# Side-chain chemistry at a minibinder interface with a haem-binding protein

A helical surface that mixes hydrophobic side chains with amides and charges poses a problem of balance: a binder must cover the nonpolar groups without leaving polar ones stripped of water and short of partners. The site examined here, on a haem-binding domain-containing protein from Flavobacteriales, was such a surface. All structures and outcomes described were predicted by a model, and none came from an experiment.

Target sequence: MKMNRRKVGIGLLIVIIGIQFIRPNKPVIQQATLDDIILFNKPTDEVKRLLKNACYDCHSNETKSYWYSNIAPLAWIIDKDISQGRNKLNFSNWEKNTLGEKIELAGEIMHQMYEGGMPLKEYVIMHSEANLSKKEKNKITNWINSLID

Starting design: QPHPDLSPFLYAFYTELLMKLDELRAIAKEDKDKMEANMLQVEVKKMMYTAADEKAAKKFYKKFMKFSKKVKAKAAA

The 77-residue minibinder lay against the target along its second helix. Binder D31 and K32 sat at the start of that helix, near target K134 and Y114. Binder N38, M39 and V42 faced target M110 in the middle, and binder K46 and Y49 reached target I103 at the far end. Throughout, residues numbered 99 or higher belong to the target, and all substitutions were in the binder. Each trial was built on and compared with the template, meaning the best design up to that point.

## The middle and start of the binding helix

Trial 1 combined V42I and K46I, and the variant was far less likely to bind, by the model. V42 had rested against target M110 and I148, while K46 had touched I103 and formed a salt bridge with E104. The substitutions added bulk at one position and removed a charge at the other, but the variant could not be placed reliably on the target, and their effects could not be separated. The starting design remained the template.

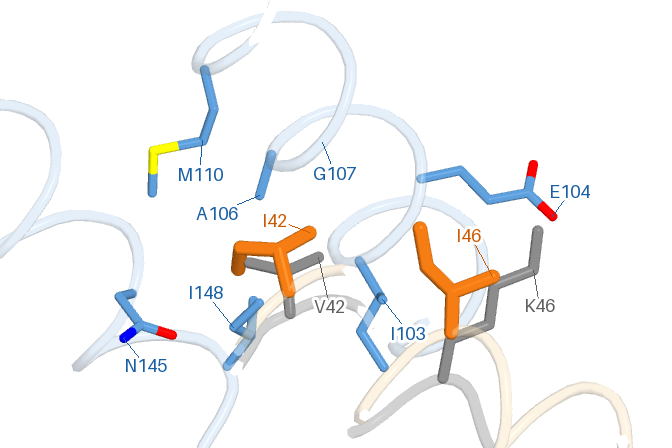
V42I and K46I are shown near target I103, E104, M110 and I148, with old side chains in gray, new ones in orange and target residues in blue. Each close-up shows one of several predicted models, with close polar atoms joined by dashes; only those that persist from model to model count as bonds in the text.

In trial 2, R25K with K34T was predicted to boost binding. Position 25, on the first helix, only grazed target N142 and N145 with either side chain. K34 had scarcely reached N138, whereas T34 settled against it. A short polar side chain may have fitted beside that amide more readily than a flexible lysine, although neither substitution was tested alone. Both were carried forward.

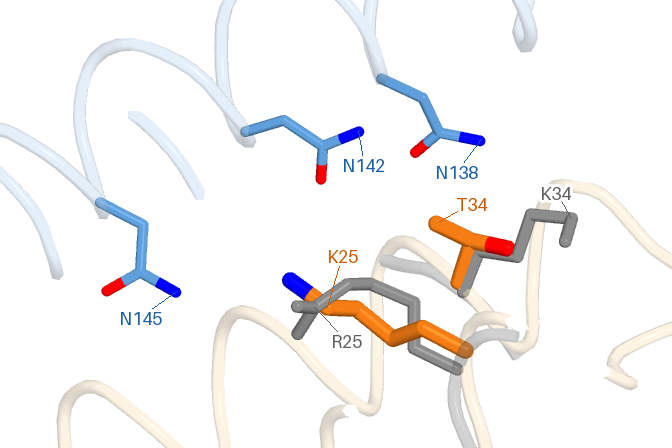
R25K and K34T are shown with target N138, N142 and N145.

Trial 3 made the single substitution D31W, and the design was predicted to bind more tightly. D31 had lain against target K134 and K135; W31 lay against K134 and K137 and kept the backbone hydrogen bond to N138. Further along, binder M35 gained contact with M110, and V42 with I103. The indole ring plausibly covered the hydrocarbon stems of the lysines, and the helix may have shifted a little. This design became the template.

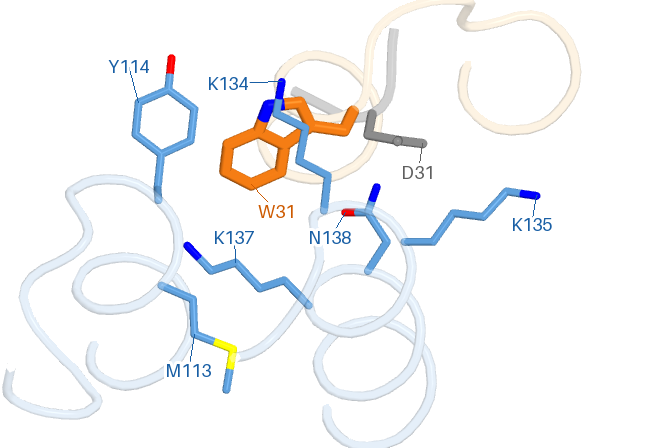
D31W is shown among target Y114, K134, K135, K137 and N138.

Trial 4 brought together P2H, W31D, K32L and A51G, and the predicted effect was positive. The restored D31 returned to target K134 and K135, now forming a salt bridge with K135. L32 kept the contact that K32 had made with Y114 and added K134. Binder M35 gained a backbone hydrogen bond to N138 but left M110 and T141, and V42 left I103. Loop positions 2 and 51 had no lasting contact before or after. Removing a positive charge beside the target lysines may have helped, but no single substitution could be credited, nor aspartate judged better than tryptophan. All four entered the template.

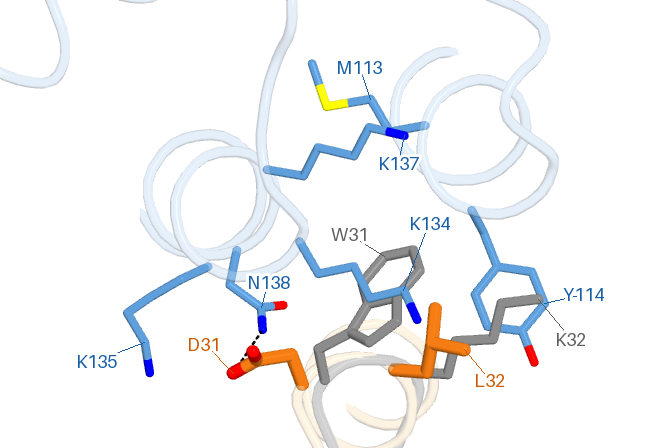
W31D and K32L are shown beside target Y114, K134, K135 and N138.

## The face around target I103, M110 and I148

D31E and V42K, paired in trial 5, were predicted to diminish binding sharply. No dependable bound arrangement emerged. Glutamate preserved the charge with which D31 had engaged target K135, whereas lysine brought a long, charged side chain to where V42 had met M110 and I148. The cost of burying that charge was the likelier explanation, though it was not isolated. Neither substitution was kept.

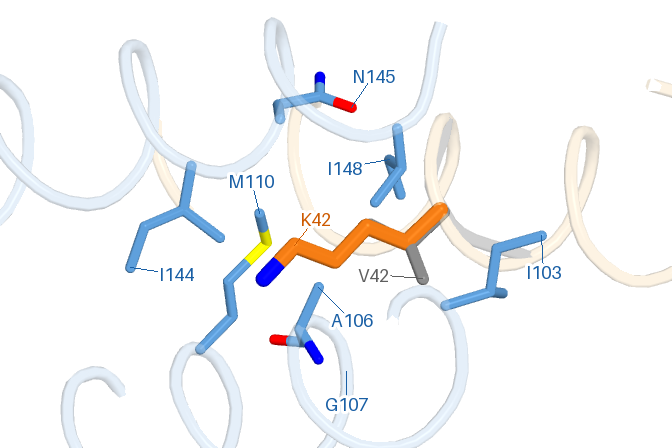
V42K, laid onto the earlier design's pose, is shown with target I103, G107, M110 and I148.

Trial 6 tested Y49L, which left predicted binding about the same. Y49 had covered target L99, G100 and I103. L49 retained L99 and I103, and binder V42 picked up a contact with I103. This patch appeared to accept an aliphatic side chain as readily as an aromatic one, with no need for the tyrosine hydroxyl. The template kept Y49.

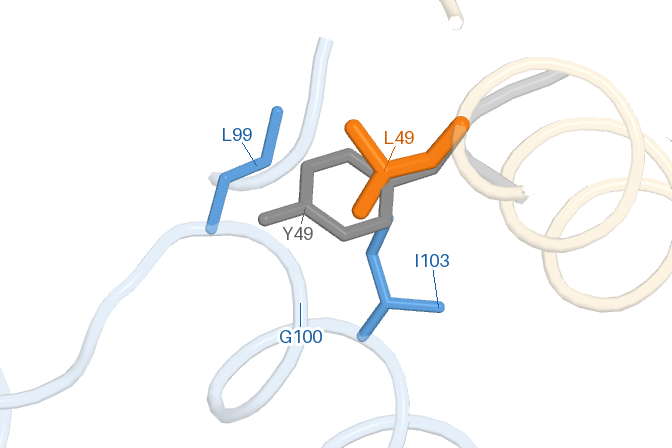
Y49L is shown against target L99, G100 and I103.

K46Y, in trial 7, was expected neither to help nor to hurt appreciably. Tyrosine lay against target I103 and E104 as lysine had, but without the salt bridge, and binder V42 again reached I103. Either the ion pair contributed little, as is common near solvent, or the new packing made up for it. K46 was retained.

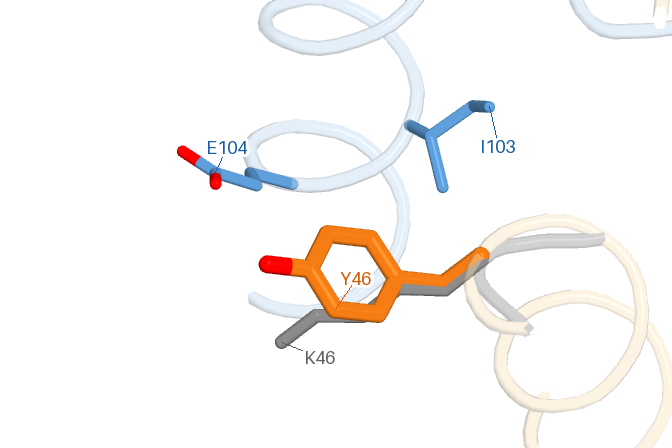
K46Y is shown next to target I103 and E104.

The trial 8 variant, carrying Q41G and V42A, was predicted to bind more weakly. G41 lost the hydrogen bond from Q41 to target N145, and A42 reached M110 but no longer I148. The D31 salt bridge and the backbone hydrogen bonds to N138 also disappeared, although hydrogen bonds formed from binder K25 to N142 and from E36 to Y114. Thinner packing, the lost amide and the poor helix propensity of glycine could each have contributed. The pair was set aside.

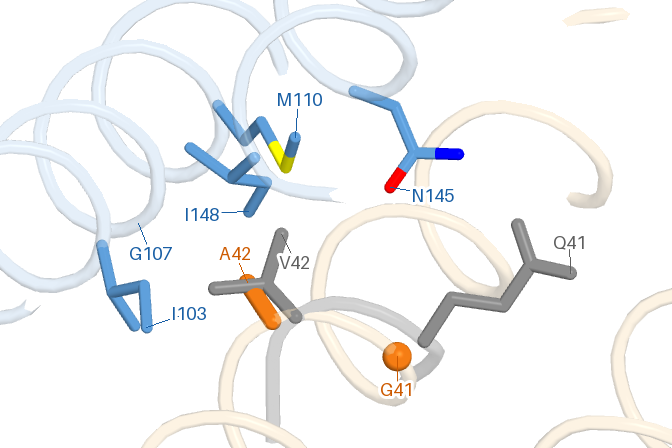
Q41G and V42A are shown with target M110, N145 and I148.

For N38M with K45R, in trial 9, the predicted effect was negative. N38 had touched target M110 and hydrogen-bonded to N142 and N145; M38 lay against T141, N142 and N145 without those bonds. R45 kept a hydrogen bond to N145 and the salt bridge with D149 and reached I103, but lost the bond that K45 had made to the N145 backbone. Binder V42 lost I148, and D31 its salt bridge. Covering target amides without bonding to them may have been costly, though arginine could have shared responsibility. The template was unchanged.

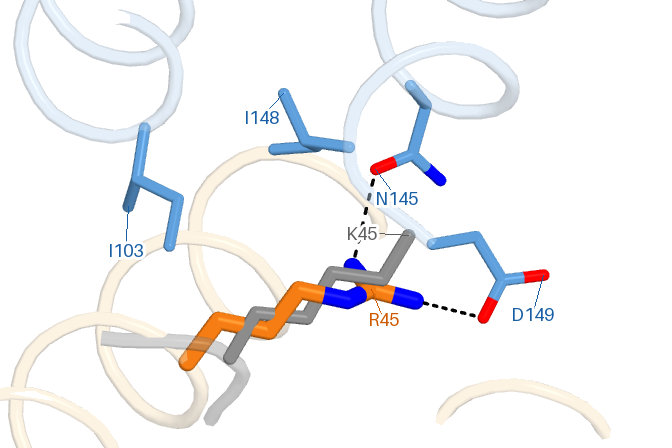
K45R is shown near target I103, N145, I148 and D149.

Trial 10 introduced V42F alone, a substitution expected to hurt binding greatly. F42 retained target M110 and I148 and added I103, A106 and G107. Around it, however, binder N38 lost M110 and its hydrogen bond to N142, and K45 lost its salt bridge with D149. New hydrogen bonds, from K25 to N142 and from K45 to the I148 backbone, evidently did not compensate. The ring was probably too large for the space, gaining contacts at the expense of its neighbours. V42 stayed.

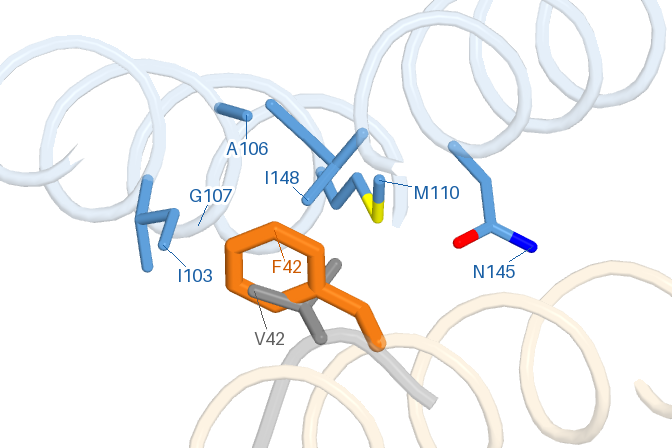
V42F is shown among target I103, A106, G107, M110 and I148.

## From target Y114 to the central asparagines

Trial 11 combined D31L, L32V, E36R and M39E, and the model found the variant much less likely to bind. In the template, D31 had paired with target K135, L32 had touched Y114 and K134, and E36 had brushed Y114. M39 had lain across M110, H111 and Y114, a largely nonpolar setting that may have suited a carboxylate poorly. With no reliable complex to inspect, the cause stayed unresolved, and the set was dropped.

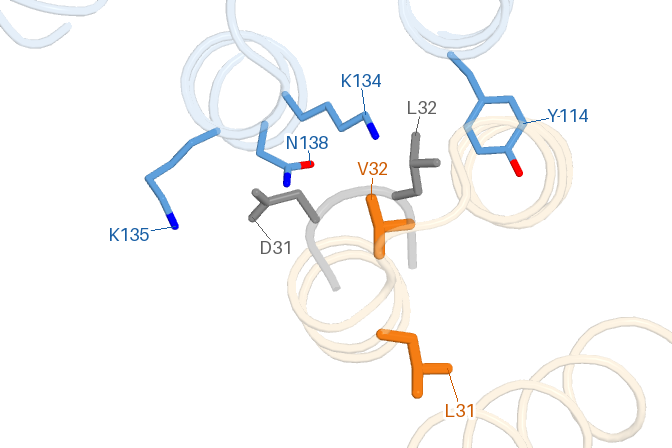
D31L and L32V, laid onto the earlier design's pose, are shown with target Y114, K134, K135 and N138.

E36D, N38Q, V42N and K46E, in trial 12, had a strongly negative predicted effect. The model found no convincing placement for the binder. Position 36 had been peripheral, but N38Q lengthened a side chain bonded to target N142 and N145, V42N offered an amide to hydrophobic M110 and I148, and K46E set a like charge beside E104. Any of these could have mattered, and none was carried forward.

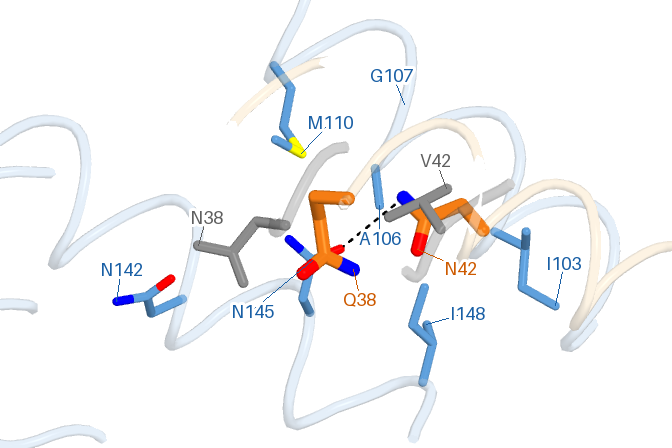
N38Q and V42N are shown facing target M110, N142, N145 and I148.

With K25H, D31Q, M35N and V42H, the trial 13 design was predicted to bind far more weakly. Its position on the target was again uncertain. K25 had made little contact, but D31 had supplied a salt bridge, M35 had nestled among target M113, Y114, K137 and N138, and V42 had met M110 and I148. More polar side chains at those two hydrophobic positions were a plausible, unproven cause. The template stood.

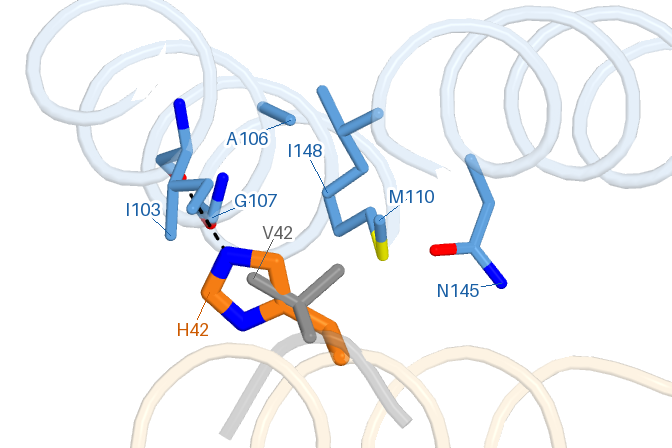
V42H is shown with target I103, G107, M110 and I148.

Trial 14 tested M35L, and the predicted effect was roughly neutral. L35 kept target Y114 and the backbone hydrogen bond to N138, while exchanging side-chain packing against M113, K137 and N138 for T141. The position seemed to tolerate a differently shaped hydrophobic residue of similar size. M35 remained in the template.

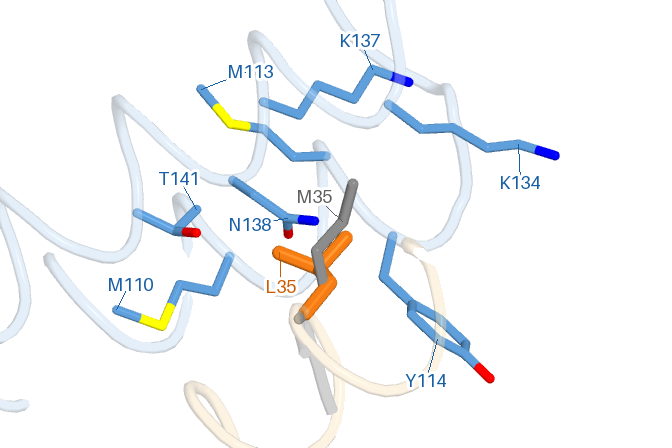
M35L is shown among target M113, Y114, K137, N138 and T141.

## The ends of the interface and its polar edge

In trial 15, F9K, E30D, L32K and T34K gave a design about as likely to bind as the template, by the model. Positions 9 and 30 had no persistent contact in either form. K32 kept target Y114 but not K134, and K34 touched N138 as T34 had. The D31 salt bridge and the backbone hydrogen bonds to N138 were lost, while binder N38 gained T141, suggesting that those polar links were dispensable here. The substitutions were not adopted.

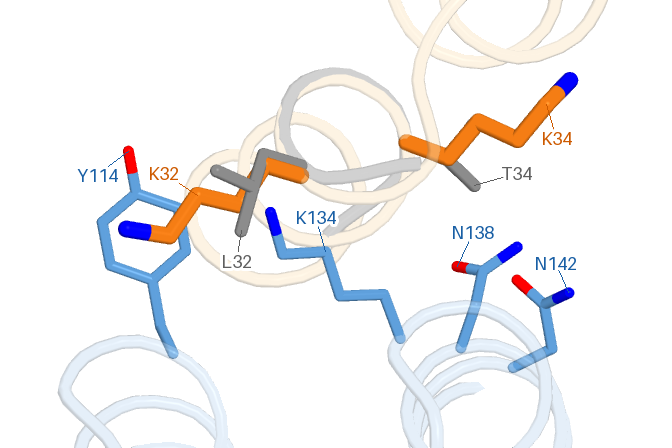
L32K and T34K are shown with target Y114, K134 and N138.

Y49S, in trial 16, was predicted to diminish binding. Where Y49 had covered target L99, G100 and I103, S49 only skimmed I103, and binder K46 lost its own contact with I103. Together with the neutral leucine variant, this suggested that position 49 needed enough nonpolar bulk to cover the patch. Tyrosine was kept.

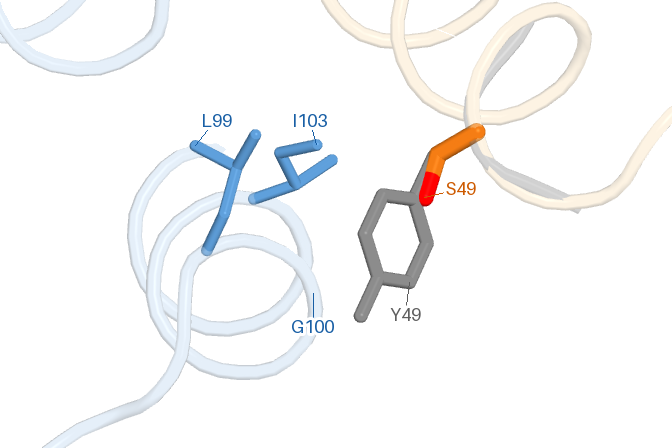
Y49S is shown beside target L99, G100 and I103.

Trial 17 grouped K25R, E30D, L32K and T34K, a combination expected to hurt binding severely. Position 25 still only grazed target N142 and N145, and position 30 still made no sustained contact. K32 kept Y114 but lost K134, and K34 drew back from N138. These modest changes did not explain so large an effect, particularly as three of the substitutions had been tolerated in trial 15. The variant was discarded.

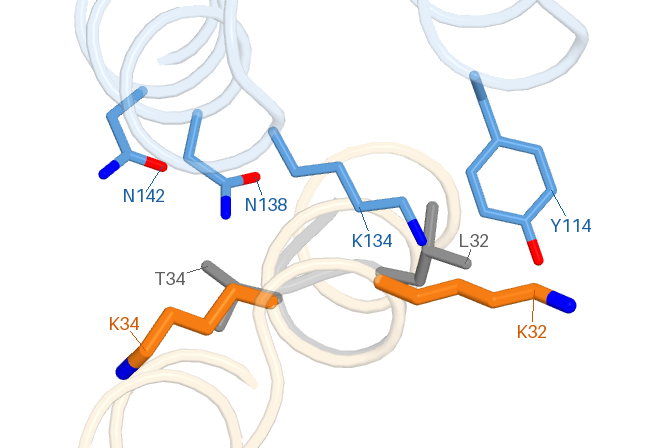
L32K and T34K are shown near target Y114, K134, N138 and N142.

Trial 18 made only K25R and T34K, with no clear change in predicted binding. R25 remained at the fringe of target N142 and N145, and K34 maintained contact with N138. Binder N38 gained packing against N145, while the D31 salt bridge and the backbone hydrogen bonds to N138 were lost. Because this pair undid trial 2 at no evident cost, the value of these edge residues appeared to depend on the surrounding sequence. The template retained K25 and T34.

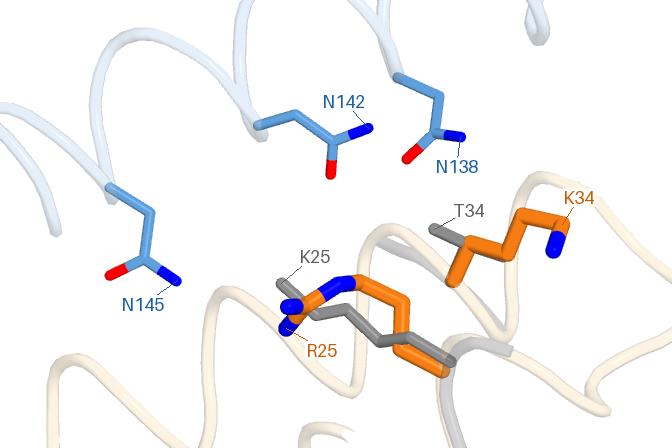
K25R and T34K are shown alongside target N138, N142 and N145.

With N38S, in trial 19, the design was less likely to bind, by the model. S38 kept a hydrogen bond to target N142 but lost the one to N145, along with the packing against M110 and N142. Binder K25 gained a hydrogen bond to N142. Serine was probably too short to bridge both target asparagines, a role that methionine had also failed to fill. N38 was retained.

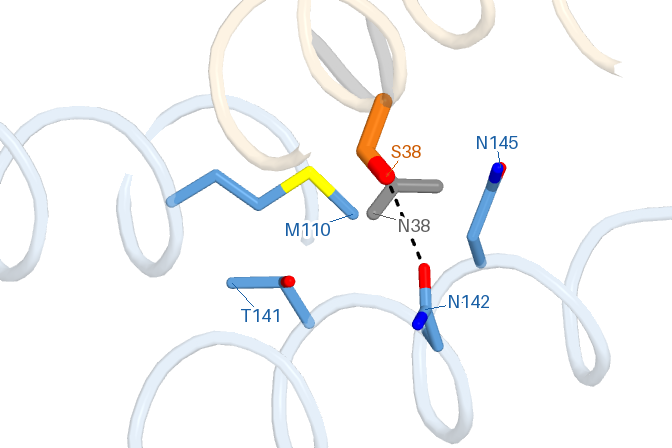
N38S is shown with target M110, T141, N142 and N145.

## The interface as a whole

The best design was the template produced in trial 4. It differed from the start by P2H, R25K, K32L, K34T and A51G, and was far more likely to bind, by the model. Its confidently predicted interface ran along the second helix, with an additional contact between binder Q1 and target L99.

Final design: QHHPDLSPFLYAFYTELLMKLDELKAIAKEDLDTMEANMLQVEVKKMMYTGADEKAAKKFYKKFMKFSKKVKAKAAA

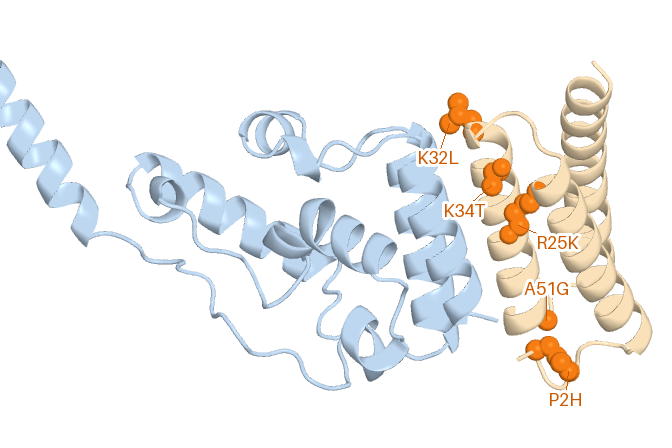
The whole final complex is shown with the target in pale blue, the binder in pale orange and the side chains that differ from the start as orange spheres.

The predictions favored a helix with a closely fitted hydrophobic stripe and a polar edge. At its centre they favored valine at binder position 42, against target M110 and I148. Every variant that replaced it fared worse, although only phenylalanine was tested alone. Position 49 called for nonpolar bulk over L99 and I103, from tyrosine or leucine, and position 35 accepted methionine or leucine beside Y114. M39 completed the stripe but was never varied by itself.

Along the polar edge, the predictions favored asparagine at position 38, bonded to target N142 and N145, accompanied by Q41 at N145 and K45 at N145 and D149. The ends allowed more latitude: lysine or tyrosine served at 46, tryptophan and aspartate at 31 each appeared in an improved design, and any advantage of K25, L32 and T34 depended on context. The changes to avoid, by the model, were a bulky ring at 42 and serine at 38 or 49, and, on the weaker evidence of combined substitutions, polar or charged side chains at 35, 39 and 42.